Biochemist: The target is a type II toxin-antitoxin system RelE/ParE family toxin from Marinilabiliaceae, possibly a single domain: MNLRITSNAKNKQISFLIALDNFITKRNNSKASILMQRLNQFIEKKSPDFSFRIREGNNNIVEMYADKRLIAYYA

The starting design is a nanobody: QVQLVESGGGLVQAGGSLRLSCTASGRTSSILDVAWFRQAPGKERDRVSAIILSGGTTWYHDSVKGRFTISRDNAKNTVYLQMNSLKPEDTAVYYCAASEFYEVGIRAEYDYWGQGTQVTVSS

Structure prediction before any mutation:
């Protein structure tokens, strides 16, 4: 259950994503709906100053996009 | 290709209630995030509430918490906004918007939009 950050992510996106990953518990979060609930809980506490979009991926559990590029995912 | 049609707007006295409906058609199976926005004359369009259809997680702008409730009827491909204790400052055109992504951030943008429905709250 490790967040993978891509080379498309910029510094402030990376900082937010690391904080998000620290918030998400180490429990098995193999369901996208559970991960999205955890994401929502974190976002309510610490709103990002940038926009991004999240979906369930075909090969990954959750995919996160900014500027139409994949910036992070959970495998 | 998703079409959204809003209904339920109208004129109501302060303190009253309205229920807005947003019915989706087309390729609706991929829709994940549905939101209500509103825009008053001379103001920017603001997100009022949102629902994530997987799991049913909801979000509300602070100005409407405790007064508005977003809900869904998946069998009818319909999302509702129940608006109670309406105030003149709630007067706006209300838009339904939908996305195939969970939209996060201060300026979330949605893929599909309805035509809007006018809500007017008189004092």
């Amino acid at each position: 259950m490790n967040l993978r950050i891509t080379s498309n992510a910029k510094n402030k996106q990376i900082s937010f994503l690391i904080a998000l990953d620290n918030f998400i518990t180490k429990r098995n979060n193999s369901k996208a709906s559970i991960l999205m609930q955890r994401l929502n809980q974190f976002i309510e506490k610490k709103s990002p100053d940038f926009s991004f979009r999240i979906r369930e991926g075909n090969n990954n559990i959750v995919e996160m996009y900014a500027d139409k590029r994949l910036i992070a995912y959970y495998a | 290709q998703v079409q959204l049609v809003e209904s339920g707007g109208g004129l109501v006295q302060a303190g009253g209630s309205l229920r807005l409906s947003c019915t989706a058609s087309g390729r609706t199976s991929s829709i994940l995030d549905v939101a209500w926005f509103r825009q008053a004359p001379g103001k920017e369009r603001d997100r009022v509430s949102a629902i994530i259809l997987s799991g049913g997680t909801t979000w509300y702008h602070d100005s409407v918490k405790g007064r508005f409730t977003i809900s869904r009827d998946n069998a009818k491909n319909t999302v509702y906004l129940q608006m109670n204790s309406l105030k003149p400052e709630d007067t706006a055109v209300y838009y339904c918007a939908a996305s195939e992504f969970y939209e996060v951030g201060i300026r979330a943008e949605y893929d599909y939009w309805g035509q809007g429905t006018q809500v007017t709250v008189s004092s």

How does it sit?

Structural biologist: It leans on CDR3, numbering each chain sequentially. The backbones of binder Y102 and V104 hydrogen-bond to target strand residues I54 and F52, while binder S99, F101, E103 and D111 surround target R53. These structures are models, so every effect on binding is a prediction rather than a measurement.

Biochemist: Binder F101 rests against target R53, I54, R55 and Y65. What does F101Y do?

Structural biologist: It is predicted to be neutral. Tyrosine keeps the same partners, suggesting that the ring matters more than the hydroxyl. The starting design remains the best so far.

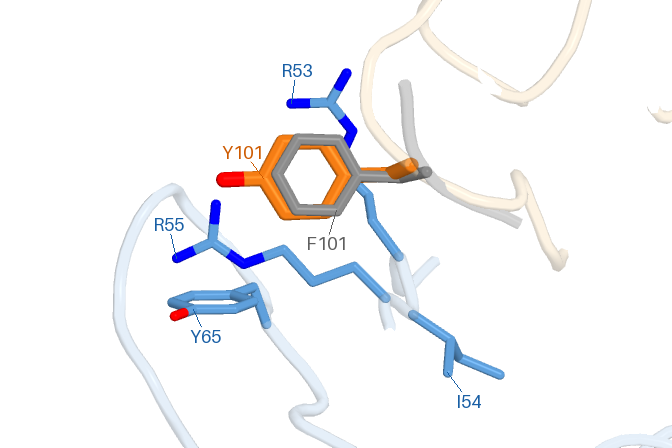
F101Y beside target R53, I54, R55 and Y65, with the old side chain gray, the new orange and target residues blue. These views use one predicted model apiece and draw its polar contacts as dashes; some don't hold up in repeat predictions, and the text doesn't count them.

Biochemist: What about A108G, at a CDR3 position with no lasting target contact?

Structural biologist: Predicted affinity decreases sharply, and no reliable pose emerges. Contacts don't explain it, though glycine may loosen the loop.

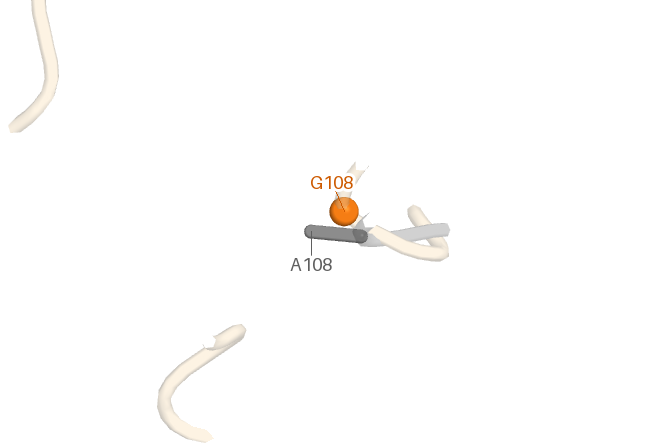
A108G, with no target residue close enough to draw.

Biochemist: And S54G/G55H/F101Y? That combines the ring substitution with changes at two CDR2 residues that don't steadily touch the target.

Structural biologist: This is a much poorer predicted binder, with uncertain placement. Since F101Y alone is tolerated, suspicion falls on the CDR2 pair, perhaps through altered loop shape, but neither is tested separately.

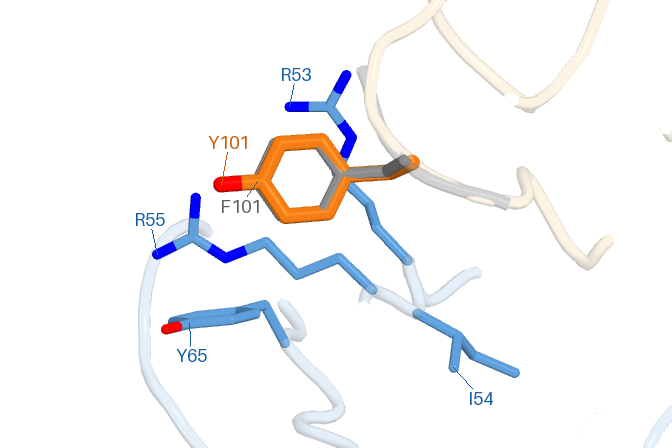
F101Y beside target R53, I54, R55 and Y65.

Biochemist: Binder S99 hydrogen-bonds to target R53. How does S99T fare?

Structural biologist: It is predicted to be very damaging, leaving no dependable pose. Threonine keeps a hydroxyl, but its extra methyl may crowd the base of CDR3.

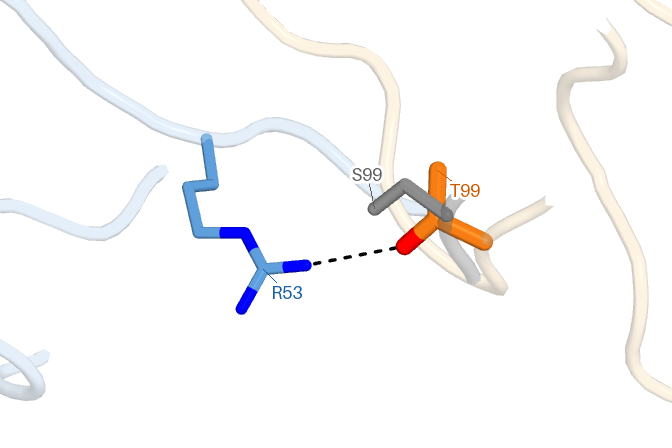
S99T beside target R53.

Biochemist: Binder R107 only grazes target S51. What happens with R107Y?

Structural biologist: Predicted affinity decreases greatly, and the nanobody has no clear placement. So faint a contact hardly accounts for that.

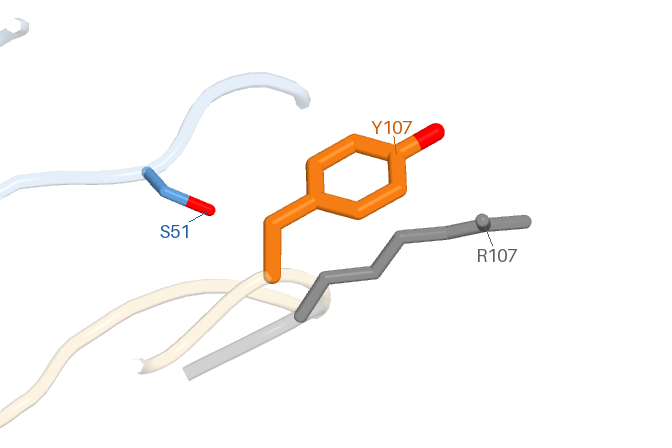
R107Y beside target S51.

Biochemist: Binder V104 nestles against target I43, P48, F52 and I54, with that backbone bond to F52. What about V104P?

Structural biologist: It is predicted to be highly deleterious, with no convincing complex. Proline lacks an amide hydrogen and restricts the backbone, which probably disrupts pairing with the strand.

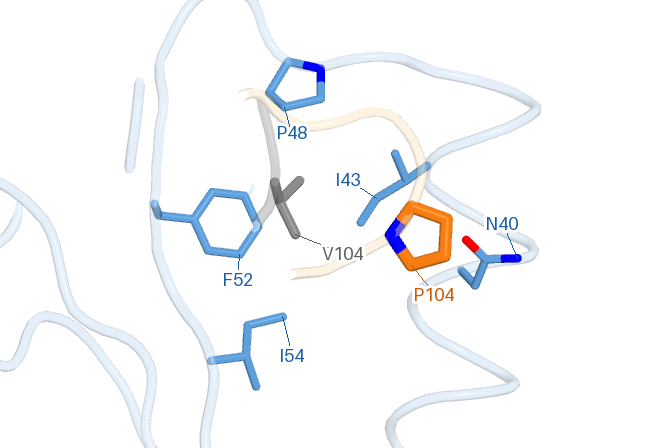
V104P superposed among target N40, I43, P48, F52 and I54.

Biochemist: Binder E109 just brushes target R53. What does E109L do?

Structural biologist: Predicted affinity increases greatly, making this the best design so far. The pose shifts, and L109 lies against target Y65 and K68. Leucine plausibly suits the aromatic ring and lysine's hydrocarbon stem better than a carboxylate does.

Elsewhere, binder I52 meets target M36, while binder W59 touches target N40 and binder R47 hydrogen-bonds to it. Binder F101 loses target Y65, and binder V104 loses target P48.

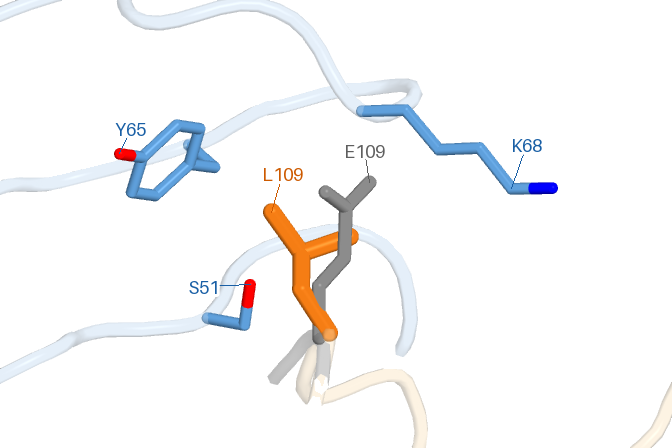
E109L superposed near target S51, Y65 and K68.

Biochemist: With E109L carried forward, binder R107 touches target P48 and forms a salt bridge with target D49. How does R107Y fare here?

Structural biologist: Again it is predicted to be very harmful, without a trustworthy pose. Tyrosine cannot supply that charge, but it also fares badly before the bridge exists, so the lost bridge is probably only part of the reason.

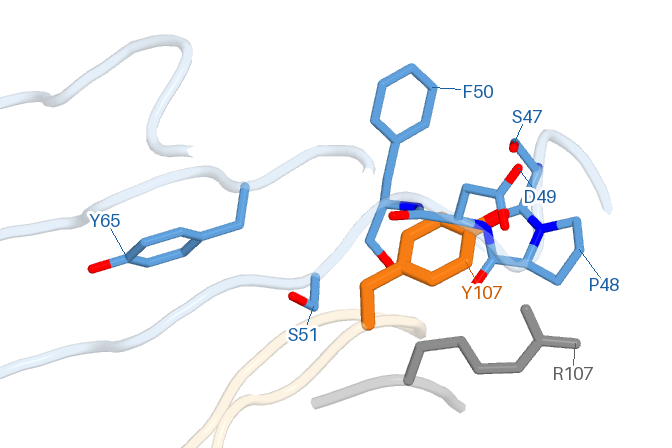
R107Y superposed near target P48, D49, S51 and Y65.

Biochemist: Binder F101 now covers target R53, I54 and R55. Binder Y102 touches target A32, S33, M36 and I54, and binder V104 sits among target M36, L39, N40, I43 and F52. What about F101A/Y102T/V104Y?

Structural biologist: The result is a far poorer predicted binder with no settled position. Removing two rings and forcing another into valine's niche could each hurt, and their effects can't be separated.

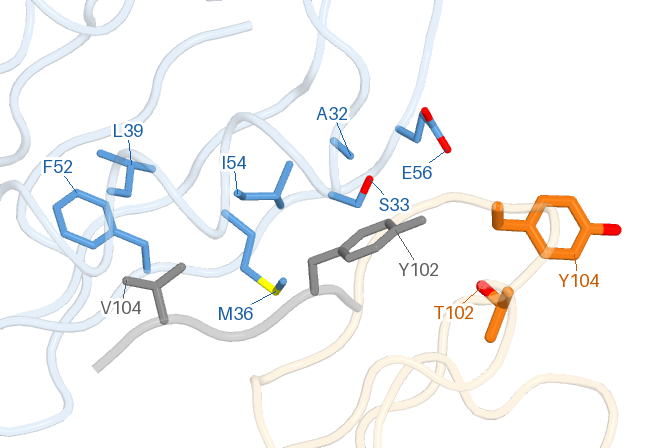
Y102T and V104Y superposed near target A32, S33, M36, L39, F52 and I54.

Biochemist: Binder I52 touches target M36, binder F101 lies along the strand, and binder E103 packs against target R53 and forms a salt bridge with it. What does I52V/F101Y/E103I do?

Structural biologist: It is predicted to be advantageous and becomes the best design so far, with E109L retained. V52 and Y101 keep their predecessors' partners. I103 still lies against target R53 without the salt bridge, and binder G105 loses a backbone hydrogen bond to target N40.

Isoleucine's branched side chain may favor an extended backbone and suit arginine's stem, but no single substitution can take the credit.

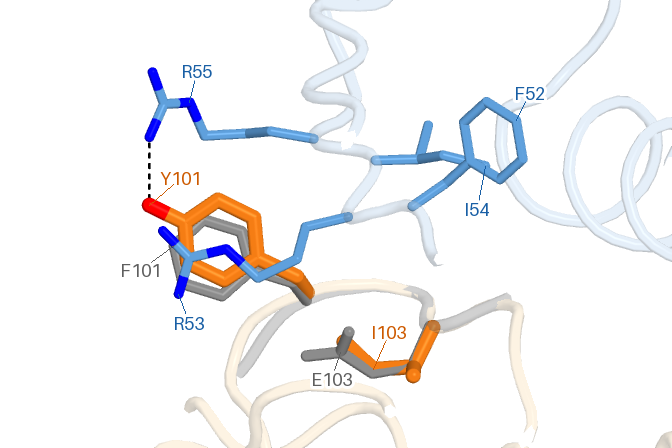
F101Y and E103I beside target F52, R53, I54 and R55.

Biochemist: On that design, binder V104 still occupies the niche lined by target M36, L39, N40, I43 and F52. What about V104R?

Structural biologist: Predicted affinity decreases steeply, and the docking becomes unreliable. A long, charged side chain likely fits poorly in this largely hydrophobic space.

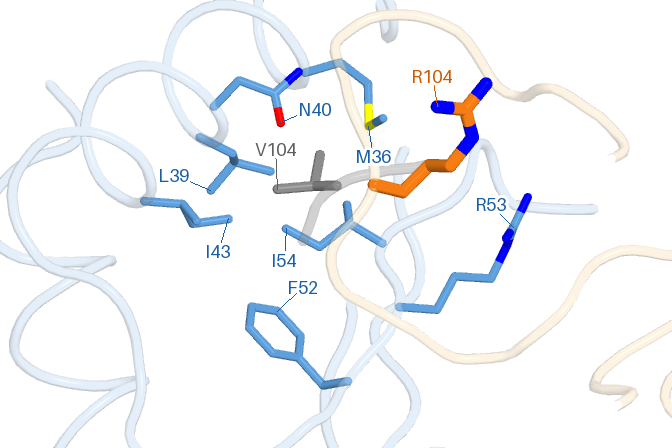
V104R among target M36, L39, N40, I43 and F52.

Biochemist: Binder Y101 lies across target R53, I54 and R55. How does Y101E fare?

Structural biologist: It is predicted to be strongly deleterious. E101 instead forms a salt bridge with target R4 and a hydrogen bond with target Y73, while binder Y102 loses target S33. Those polar contacts apparently cannot replace a broad ring lying on the strand.

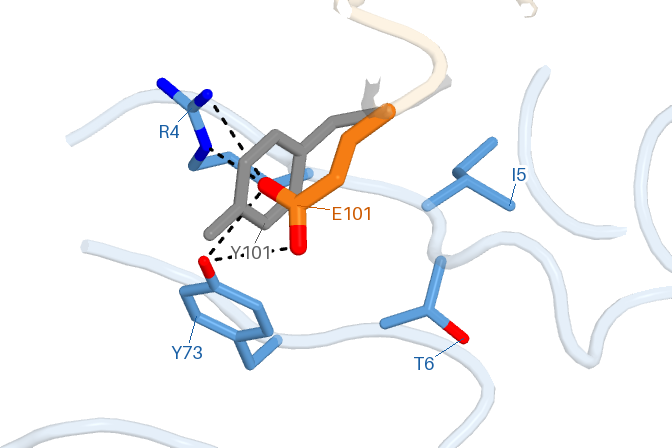
Y101E superposed near target R4, I5, T6 and Y73.

Biochemist: And Y101T/Y102N/I103D? Binder Y101 and I103 flank target R53, and binder Y102 spans target I54 and the helix at A32, S33 and M36.

Structural biologist: That is predicted to be severely damaging, with no credible pose. Three smaller, polar residues probably strip away too much packing surface, though their individual shares are unknown.

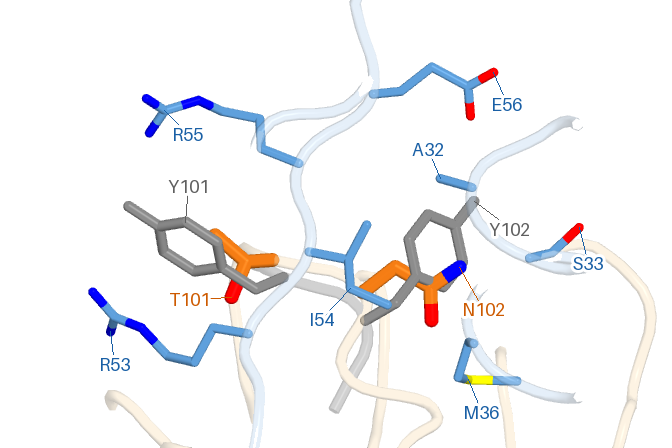
Y101T and Y102N superposed near target A32, S33, M36, R53, I54 and R55.

Biochemist: Binder L109 rests on target Y65 and K68. What does L109M do?

Structural biologist: It is predicted to be harmless, but no gain, so leucine stays. Methionine reaches the same two residues, suggesting that either hydrophobic chain serves.

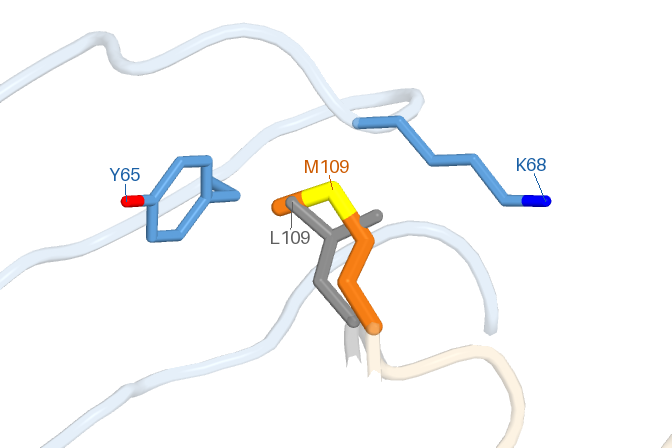
L109M beside target Y65 and K68.

Biochemist: Binder Y102 contacts target A32, S33, M36 and I54, and pairs backbones with I54. What about Y102F?

Structural biologist: It makes a much poorer predicted binder, whose position is uncertain. Only the hydroxyl goes, and it has no identified hydrogen bond to the target in this pose, so the contacts leave the loss unexplained.

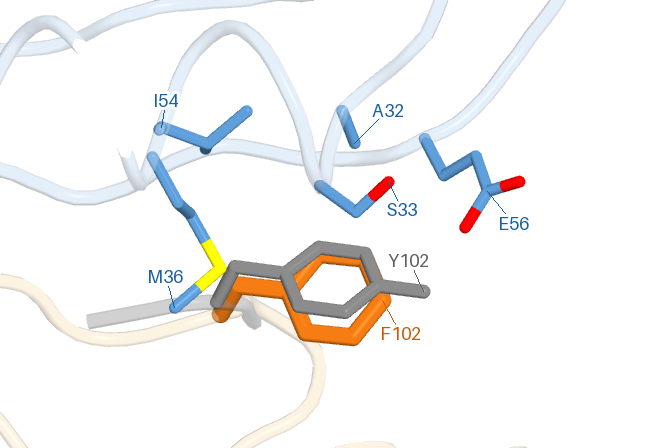
Y102F near target A32, S33, M36, I54 and E56.

Biochemist: Binder D33, in CDR1, makes glancing contact with target M36. What happens with D33N?

Structural biologist: Predicted affinity decreases heavily, and no firm pose remains. That slight contact offers little explanation, though the charge might help organize the nanobody's own loops.

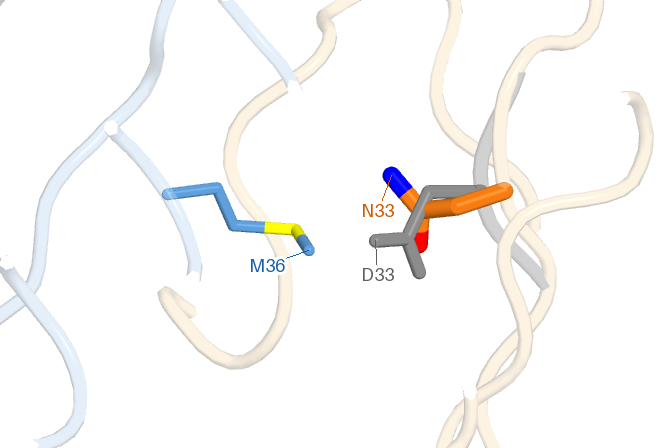
D33N superposed near target M36.

Biochemist: Which design is best overall?

Structural biologist: I52V/F101Y/E103I/E109L, a far better predicted binder than the start, with a confidently modelled interface: QVQLVESGGGLVQAGGSLRLSCTASGRTSSILDVAWFRQAPGKERDRVSAIVLSGGTTWYHDSVKGRFTISRDNAKNTVYLQMNSLKPEDTAVYYCAASEYYIVGIRALYDYWGQGTQVTVSS

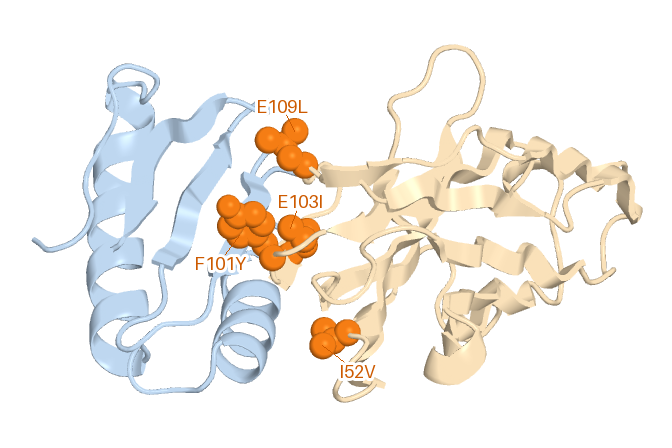
The final complex, with the target pale blue, the binder pale orange and side chains that differ from the start as orange spheres.

Biochemist: So what does this target want?

Structural biologist: The predictions favor a CDR3 that pairs backbones with target F52 and I54 and packs against both strand and helix. On the binder, that means an aromatic ring at 101, tyrosine at 102, compact valine at 104, and leucine or methionine at 109 against target Y65 and K68.

Target R53 accepts binder I103 alongside a salt bridge from binder D111, and target D49 pairs with binder R107. Binder V52, T57 and W59 cover the target helix at M36, Q37 and N40.

The predictions argue against proline or arginine at binder 104, glutamate at 101 or 109, tyrosine at 107, and trading the central rings for small residues. They also favor keeping binder D33, S99, Y102 and A108, where even conservative substitutions are predicted to be very harmful.